Biochemist: The target is a predicted ATPase from Bordetella, possibly just one domain of it: MSARDEFRKALILLDHGKLGCGEDTLKKAIDMAKQESDPVSLVQALVCLGDLFCETGRPAKARPLLAEALDEQQSCEAQYDDLLAEEFGRARQLCGEQGWAVR

The starting binder is a nanobody, numbered sequentially along its chain: QVQLQESGGGLVQAGGSLRLSCAASGSSGRIFYAGWYRQAPGKQRELVAAIRFNGSINYANSVKGRFTISRDNAANTVYLQMNSLKPEDTAVYYCNVKVAVSETEARSYWGQGTQVTVSS

Backbone model:
Amino acid sequence: MSARDEFRKALILLDHGKLGCGEDTLKKAIDMAKQESDPVSLVQALVCLGDLFCETGRPAKARPLLAEALDEQQSCEAQYDDLLAEEFGRARQLCGEQGWAVR
Amino acid sequence: QVQLQESGGGLVQAGGSLRLSCAASGSSGRIFYAGWYRQAPGKQRELVAAIRFNGSINYANSVKGRFTISRDNAANTVYLQMNSLKPEDTAVYYCNVKVAVSETEARSYWGQGTQVTVSS
């Protein structure tokens, strides 16, 4: 199983309202993406989990995840900016709604 | 308890347009997932369009380019703009939304259905 597969599994769980299982699966996908050195799956899972925390009234837990996703943008330069444009945009939007500074 | 009010259905000529609305009330929770489904007589209910948790939008192949799903978070309302309607689009259309009820669960709510009839 790849981090990409685990992330897709998490989205299915969330679509069915299984938020707890989705959260656990996203955490697993993050760990796998780091082990695989897969920045695309990493950013996708970080932003999705951060979004979940914001949407369920847990913004303090979202902050480090969104910060890490935006740090990955800087580390990857332009290589993934088009592919992950929606994810980076969403991360900045969520931080802005919370009043958190972003780079 | 969330209540859904669907509107915008009716009878229309082929090639015409309709806009369906689905207004949610009775909850302070955010609409977490929004979708439109349809069921024609003798057929299974099928997904028409959905806005998923991560903001991505999925369309059934049969409606791509003709239908547009959107939502207004301030009004807690989901829309389906249906253009270039065909007789094959005739069905009862159902709104489905999911709203988080705890940190671990979202609850699904369905509209009562609105009839769309497209005549040739």
């Amino acid at each position: 199983m790849s981090a990409r597969d685990e992330f897709r599994k998490a989205l299915i769980l969330l679509d069915h309202g299984k938020l707890g299982c989705g959260e656990d699966t996203l955490k697993k996908a993050i760990d796998m993406a780091k082990q695989e050195s897969d920045p695309v799956s990493l950013v996708q899972a970080l932003v999705c989990l951060g979004d979940l925390f914001c949407e369920t009234g847990r913004p303090a837990k979202a902050r480090p995840l969104l910060a890490e996703a935006l740090d990955e943008q800087q580390s990857c330069e332009a290589q993934y900016d088009d592919l992950l444009a929606e994810e980076f945009g969403r991360a900045r939007q969520l931080c802005g709604e919370q009043g958190w500074a972003v780079r | 308890q969330v209540q859904l009010q669907e509107s915008g259905g009716g009878l229309v000529q082929a090639g015409g347009s309709l806009r369906l609305s689905c207004a949610a009330s009775g909850s302070s929770g955010r609409i977490f997932y929004a979708g439109w489904y349809r069921q024609a007589p003798g057929k299974q209910r099928e997904l028409v369009a959905a806005i998923r948790f991560n903001g991505s939008i999925n369309y059934a192949n049969s409606v791509k380019g003709r239908f547009t799903i959107s939502r207004d978070n301030a009004a807690n309302t989901v829309y389906l703009q249906m253009n270039s309607l065909k007789p094959e689009d005739t069905a009862v259309y159902y709104c489905n939304v999911k709203v988080a009820v705890s940190e671990t669960e979202a609850r699904s709510y369905w509209g009562q259905g609105t009839q769309v009839t497209v005549s040739s």

How does it sit?

Structural biologist: Every structure and outcome here is computed, not measured. The nanobody lies against a mostly helical patch. In CDR1, Phe32 rests on the target's Leu14, Leu19 and Leu52, and Arg30 forms a salt bridge with Glu55. In CDR2, Phe53 shares that leucine surface and Arg52 pairs with the target's Asp15. CDR3 makes backbone hydrogen bonds to the target's Gly17, Leu19 and Gly20, while its Glu103 pairs with Arg58.

Biochemist: What happens with glutamate 103 to proline?

Structural biologist: The mutant ranks far higher. Glu103's salt bridge with the target's Arg58 goes, and proline only grazes Leu19, Gly20, Thr56 and Arg58. The binder's Arg30 also stops packing against Glu55, though their salt bridge survives. These contacts don't explain the gain; proline may stiffen CDR3 in a shape that suits its backbone hydrogen bonds. Pro103 is carried forward into the best design so far.

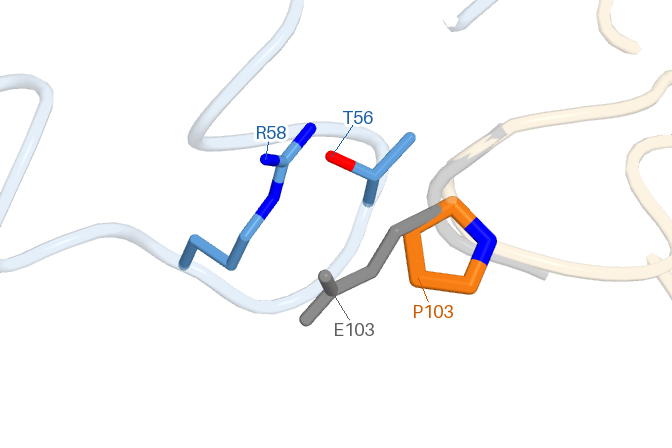
Glutamate 103 to proline near the target's Thr56 and Arg58, with the old side chain gray, the new one orange and target residues blue. Each close-up shows one of several predicted models, with close polar atoms joined by dashes; only those that persist from model to model count as bonds in the text.

Biochemist: And serine 56 to arginine, in CDR2?

Structural biologist: That is predicted to be very harmful. Ser56 has no consistent contact with the target, and arginine merely brushes the target's Leu11. A long, charged side chain may be unwelcome beside a leucine, but so little contact leaves the size of the drop unexplained. Serine stays.

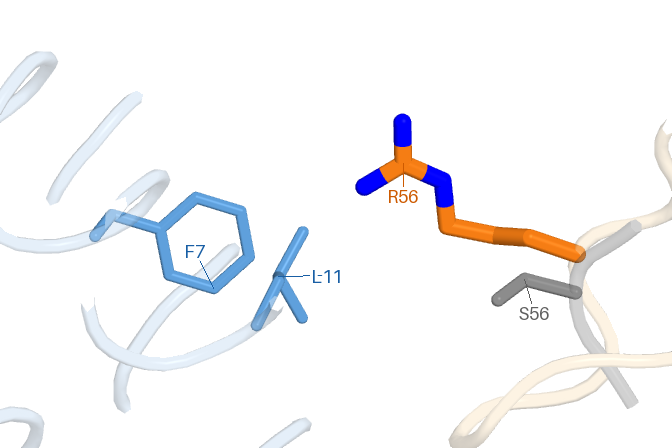
Serine 56 to arginine, with the target's Phe7 and Leu11.

Biochemist: What about arginine 30 to threonine?

Structural biologist: It ranks lower than the best design so far. Arg30 forms a salt bridge with the target's Glu55, whereas threonine, short and uncharged, hardly reaches it. The missing charge pair is the likely cost, so arginine is kept.

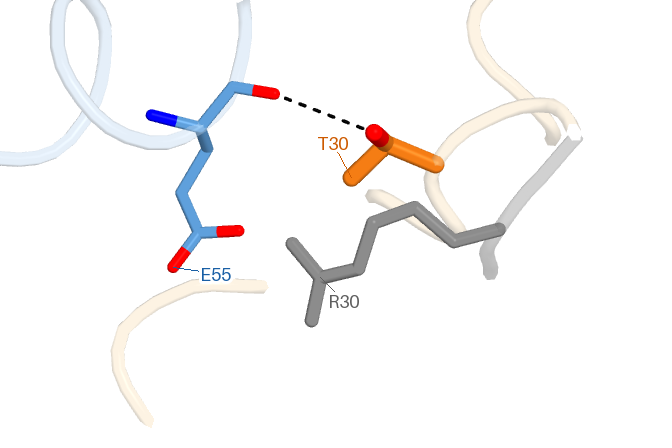
Arginine 30 to threonine, with the target's Glu55.

Biochemist: How does asparagine 54 to tyrosine fare?

Structural biologist: This mutant ranks much lower and is set aside. Asn54, in CDR2, lies against the target's Asp51. Tyrosine keeps that contact and adds Leu11 and Cys48, but the salt bridge between the binder's Arg30 and the target's Glu55 disappears. The bulky ring may shift the binder enough to spoil a pairing elsewhere, so touching more of the target need not help.

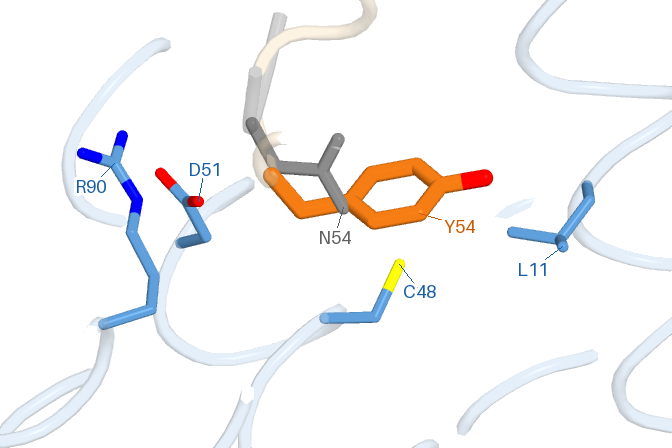
Asparagine 54 to tyrosine, with the target's Leu11, Cys48, Asp51 and Arg90.

Biochemist: Take phenylalanine 32 to valine.

Structural biologist: The edit is predicted to be harmful. Phe32 spreads across the target's Leu14, Leu19 and Leu52, while valine only skims Leu19. Valine is hydrophobic too, but it seems too small to cover this patch.

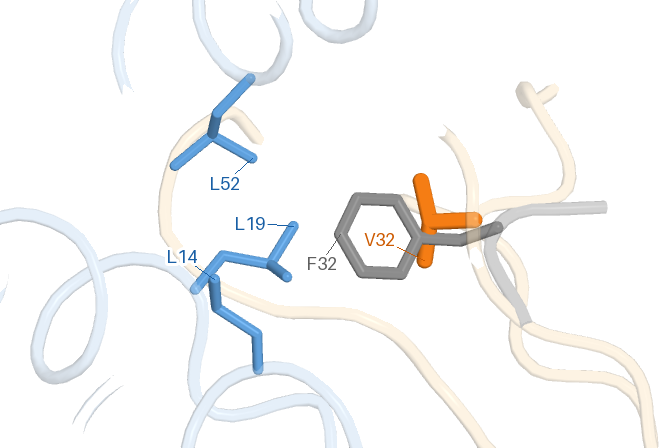
Phenylalanine 32 to valine, with the target's Leu14, Leu19 and Leu52.

Biochemist: And phenylalanine 32 to leucine?

Structural biologist: That also ranks lower. Leucine sits properly against the target's Leu19, yet it still gives up Leu14 and Leu52. Together, the two mutants suggest that the patch needs the breadth of the aromatic ring. Phe32 remains.

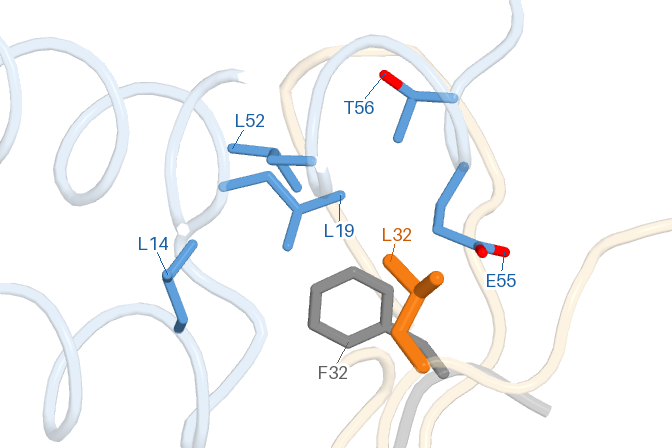
Phenylalanine 32 to leucine, with the target's Leu14, Leu19, Leu52, Glu55 and Thr56.

Biochemist: Next door, what does tyrosine 33 to phenylalanine do?

Structural biologist: It is predicted to be harmful. Both rings lie against the target's Asp15, so the contacts don't account for the difference. The edit removes only the hydroxyl, which may make tyrosine a better neighbor for a charged carboxylate.

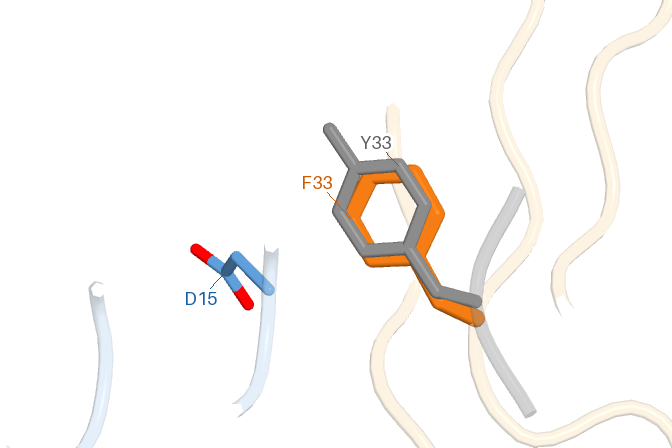
Tyrosine 33 to phenylalanine, with the target's Asp15.

Biochemist: How about tyrosine 33 to leucine?

Structural biologist: The mutant ranks below the best design so far. Leucine still meets the target's Asp15, but the binder's Lys98 loses its hydrogen bond to that residue's backbone. Both replacements lack the hydroxyl, which fits a preference for some polarity here, and losing the ring may also unsettle Lys98. Tyrosine is retained.

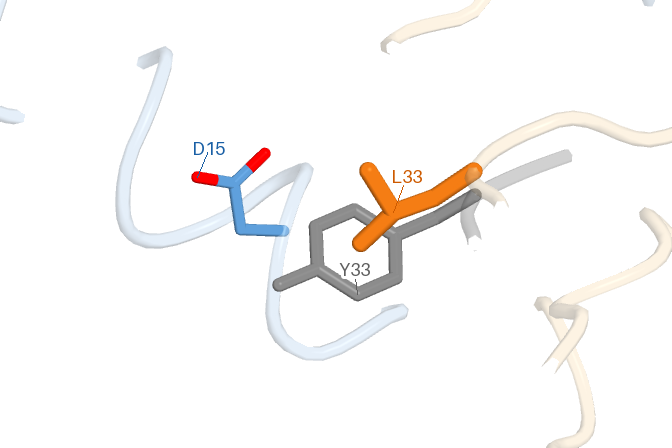
Tyrosine 33 to leucine, with the target's Asp15.

Biochemist: In CDR3, what comes of threonine 104 to aspartate?

Structural biologist: It is predicted to be harmless, with no clear gain. Thr104 hydrogen-bonds to the target's Leu19 and Gly20, backbone to backbone, and nestles against Gly20. Aspartate does the same, presumably because those bonds don't involve the side chain. The edit is not adopted.

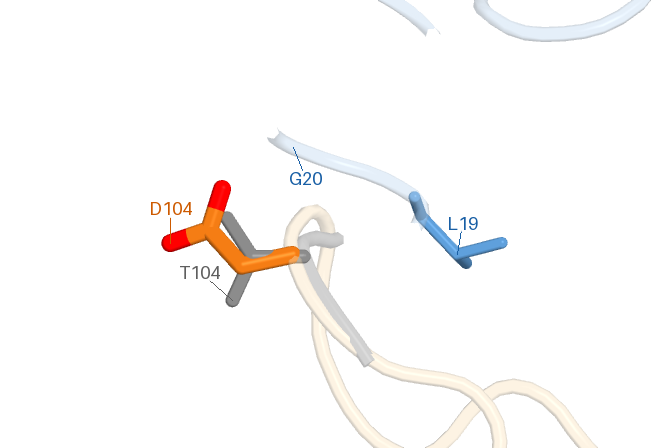
Threonine 104 to aspartate, with the target's Leu19 and Gly20.

Biochemist: What about arginine 52 to lysine?

Structural biologist: It ranks far lower. Lysine keeps the positive charge and still touches the target's Asp15, but the salt bridge is gone. The binder's Tyr33 also leaves Asp15, and its Asn54 moves from the target's Asp51 to Leu11. Arginine's longer reach and flat guanidinium group probably engage the carboxylate in a way that positions its neighbors too. Charge alone seems insufficient.

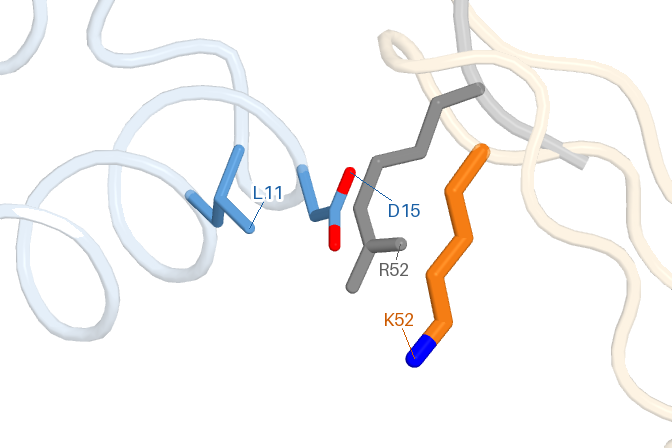
Arginine 52 to lysine, with the target's Leu11 and Asp15.

Biochemist: And phenylalanine 53 to aspartate?

Structural biologist: The prediction is that it is very harmful. Phe53 lies against the target's Leu14, Asp51, Leu52 and Glu55. With aspartate, the binder has no reliable placement, so new contacts can't be read. Plausibly, the edit uncovers the leucines while putting a negative charge beside acidic residues. Phenylalanine stays.

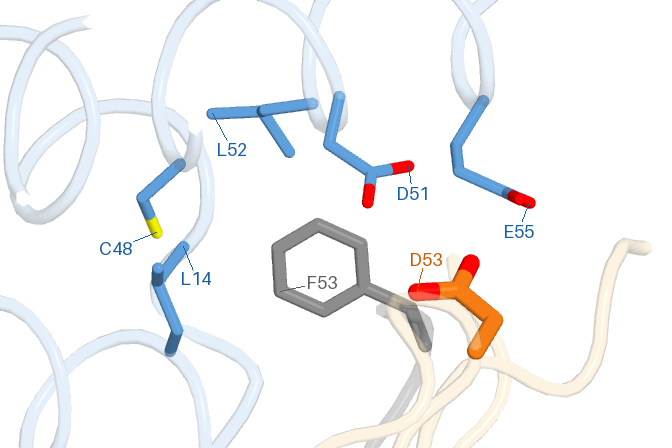
Phenylalanine 53 to aspartate, laid onto the earlier design's pose, with the target's Leu14, Cys48, Asp51, Leu52 and Glu55.

Biochemist: How does threonine 104 to asparagine compare?

Structural biologist: It ranks about level with the best design so far. Asparagine preserves the backbone hydrogen bonds to the target's Leu19 and Gly20 and the fit against Gly20. Neutral or acidic, the side chain appears to matter little, and threonine is left in place.

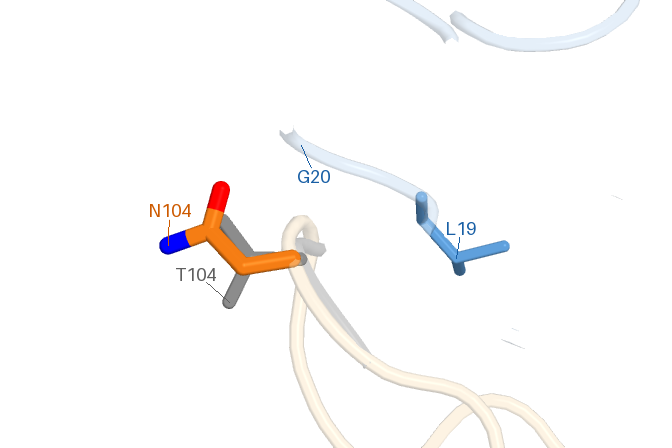
Threonine 104 to asparagine, with the target's Leu19 and Gly20.

Biochemist: What does arginine 52 to tryptophan give?

Structural biologist: A mutant that ranks much lower. Arg52 has its salt bridge with the target's Asp15, whereas the tryptophan version settles into no trustworthy pose. A bulky, uncharged ring cannot form that bridge. Since lysine loses it too, the pairing looks like an anchor, and Arg52 is kept.

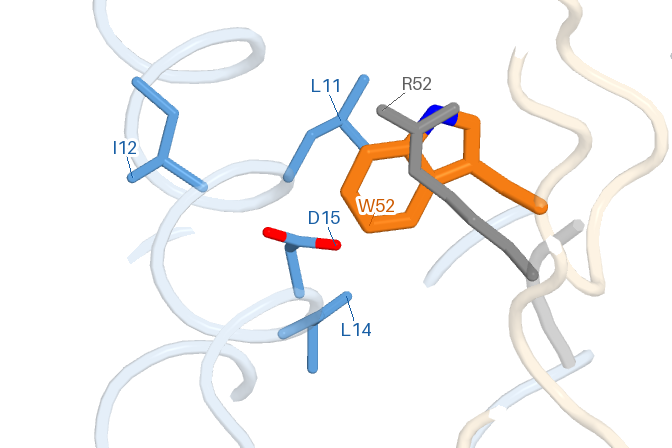
Arginine 52 to tryptophan, with the target's Leu11, Ile12, Leu14 and Asp15.

Biochemist: What about alanine 100 to isoleucine?

Structural biologist: This edit is predicted to be helpful. Ala100, in CDR3, makes only glancing contact with the target's Leu19, while isoleucine reaches Glu55 and rests against it. Glutamate has a nonpolar stretch before its charged tip, and the larger side chain may fill space alongside it. The best design so far now carries Ile100 as well as Pro103.

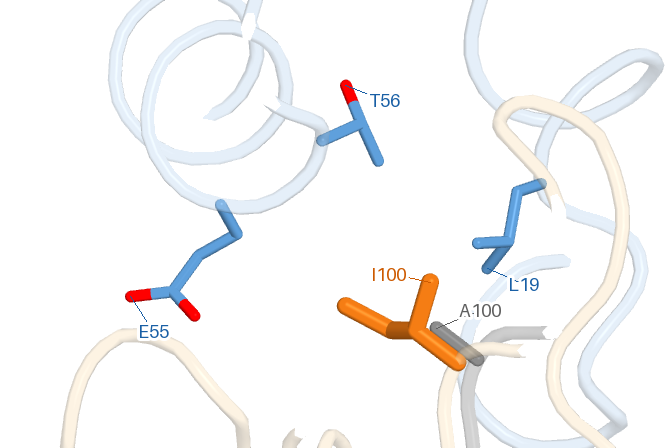
Alanine 100 to isoleucine, with the target's Leu19, Glu55 and Thr56.

Biochemist: On that background, how does phenylalanine 53 to asparagine do?

Structural biologist: It ranks far lower. Here Phe53 contacts the target's Leu14, Cys48, Asp51, Leu52 and Glu55, and its backbone hydrogen-bonds to Arg90. With asparagine, the binder's position becomes uncertain. Asparagine is neutral, so charge repulsion cannot be the whole story for aspartate; the shared problem is probably the loss of a large hydrophobic ring. Phe53 stays.

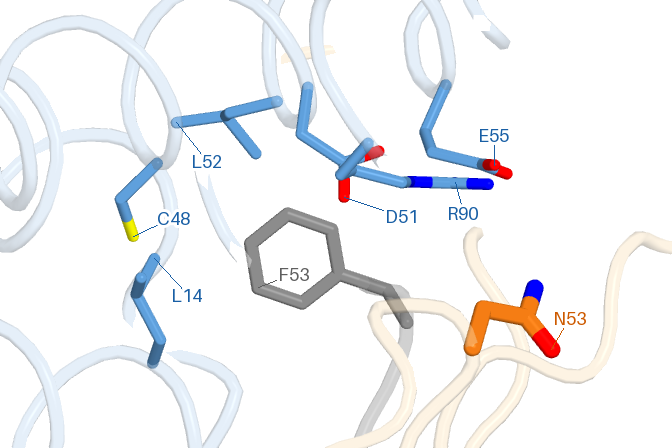
Phenylalanine 53 to asparagine, with the target's Leu14, Cys48, Asp51, Leu52, Glu55 and Arg90.

Biochemist: And threonine 104 to glutamate?

Structural biologist: That is predicted to be harmless, leaving the ranking essentially unchanged. Glutamate keeps the backbone bonds to the target's Leu19 and Gly20 and still sits against Gly20. The binder's Asn54 loses contact with the target's Asp51, at no evident cost. Again the backbone seems to do the work, and the edit is not carried forward.

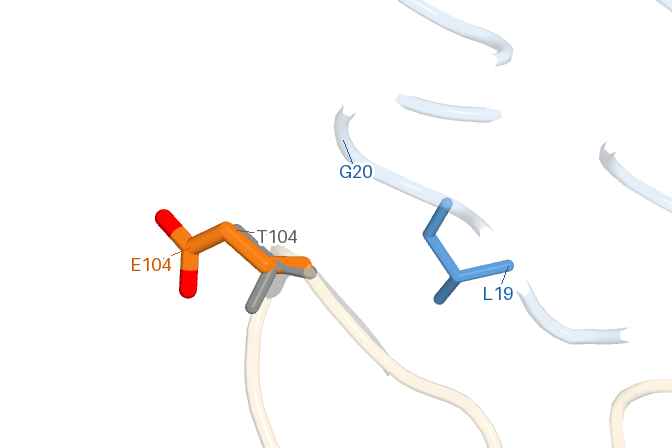
Threonine 104 to glutamate, with the target's Leu19 and Gly20.

Biochemist: Which design is best overall?

Structural biologist: The one combining glutamate 103 to proline with alanine 100 to isoleucine. It ranks far higher than the start, and its interface is predicted with confidence.

Its sequence is: QVQLQESGGGLVQAGGSLRLSCAASGSSGRIFYAGWYRQAPGKQRELVAAIRFNGSINYANSVKGRFTISRDNAANTVYLQMNSLKPEDTAVYYCNVKVIVSPTEARSYWGQGTQVTVSS

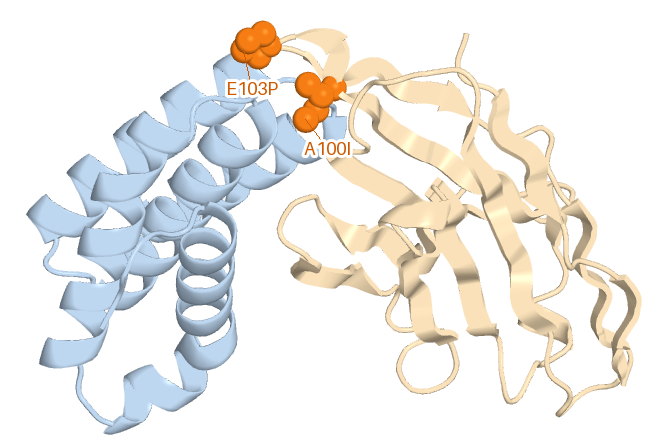
The whole final complex, with the target pale blue, the binder pale orange and the side chains that differ from the start as orange spheres.

Biochemist: So what does this target want from a binder?

Structural biologist: The predictions favor broad hydrophobic rings at binder positions 32 and 53, covering the target's leucine patch around Leu14 and Leu52. They favor arginines at 30 and 52, paired with the target's Glu55 and Asp15, and tyrosine at 33, also beside Asp15. In CDR3 they favor isoleucine at 100, against the target's Glu55, and proline at 103, even at the price of a salt bridge. That loop also holds the target's backbone through Lys98, Thr104 and Ala106, and position 104 accepts each polar replacement tried.

The predictions argue against smaller aliphatic side chains at 32, small polar ones at 53, dropping the hydroxyl at 33, and bulky additions such as tyrosine at 54 or arginine at 56. They also argue against giving up either arginine's salt bridge, which at position 52 even lysine does not preserve.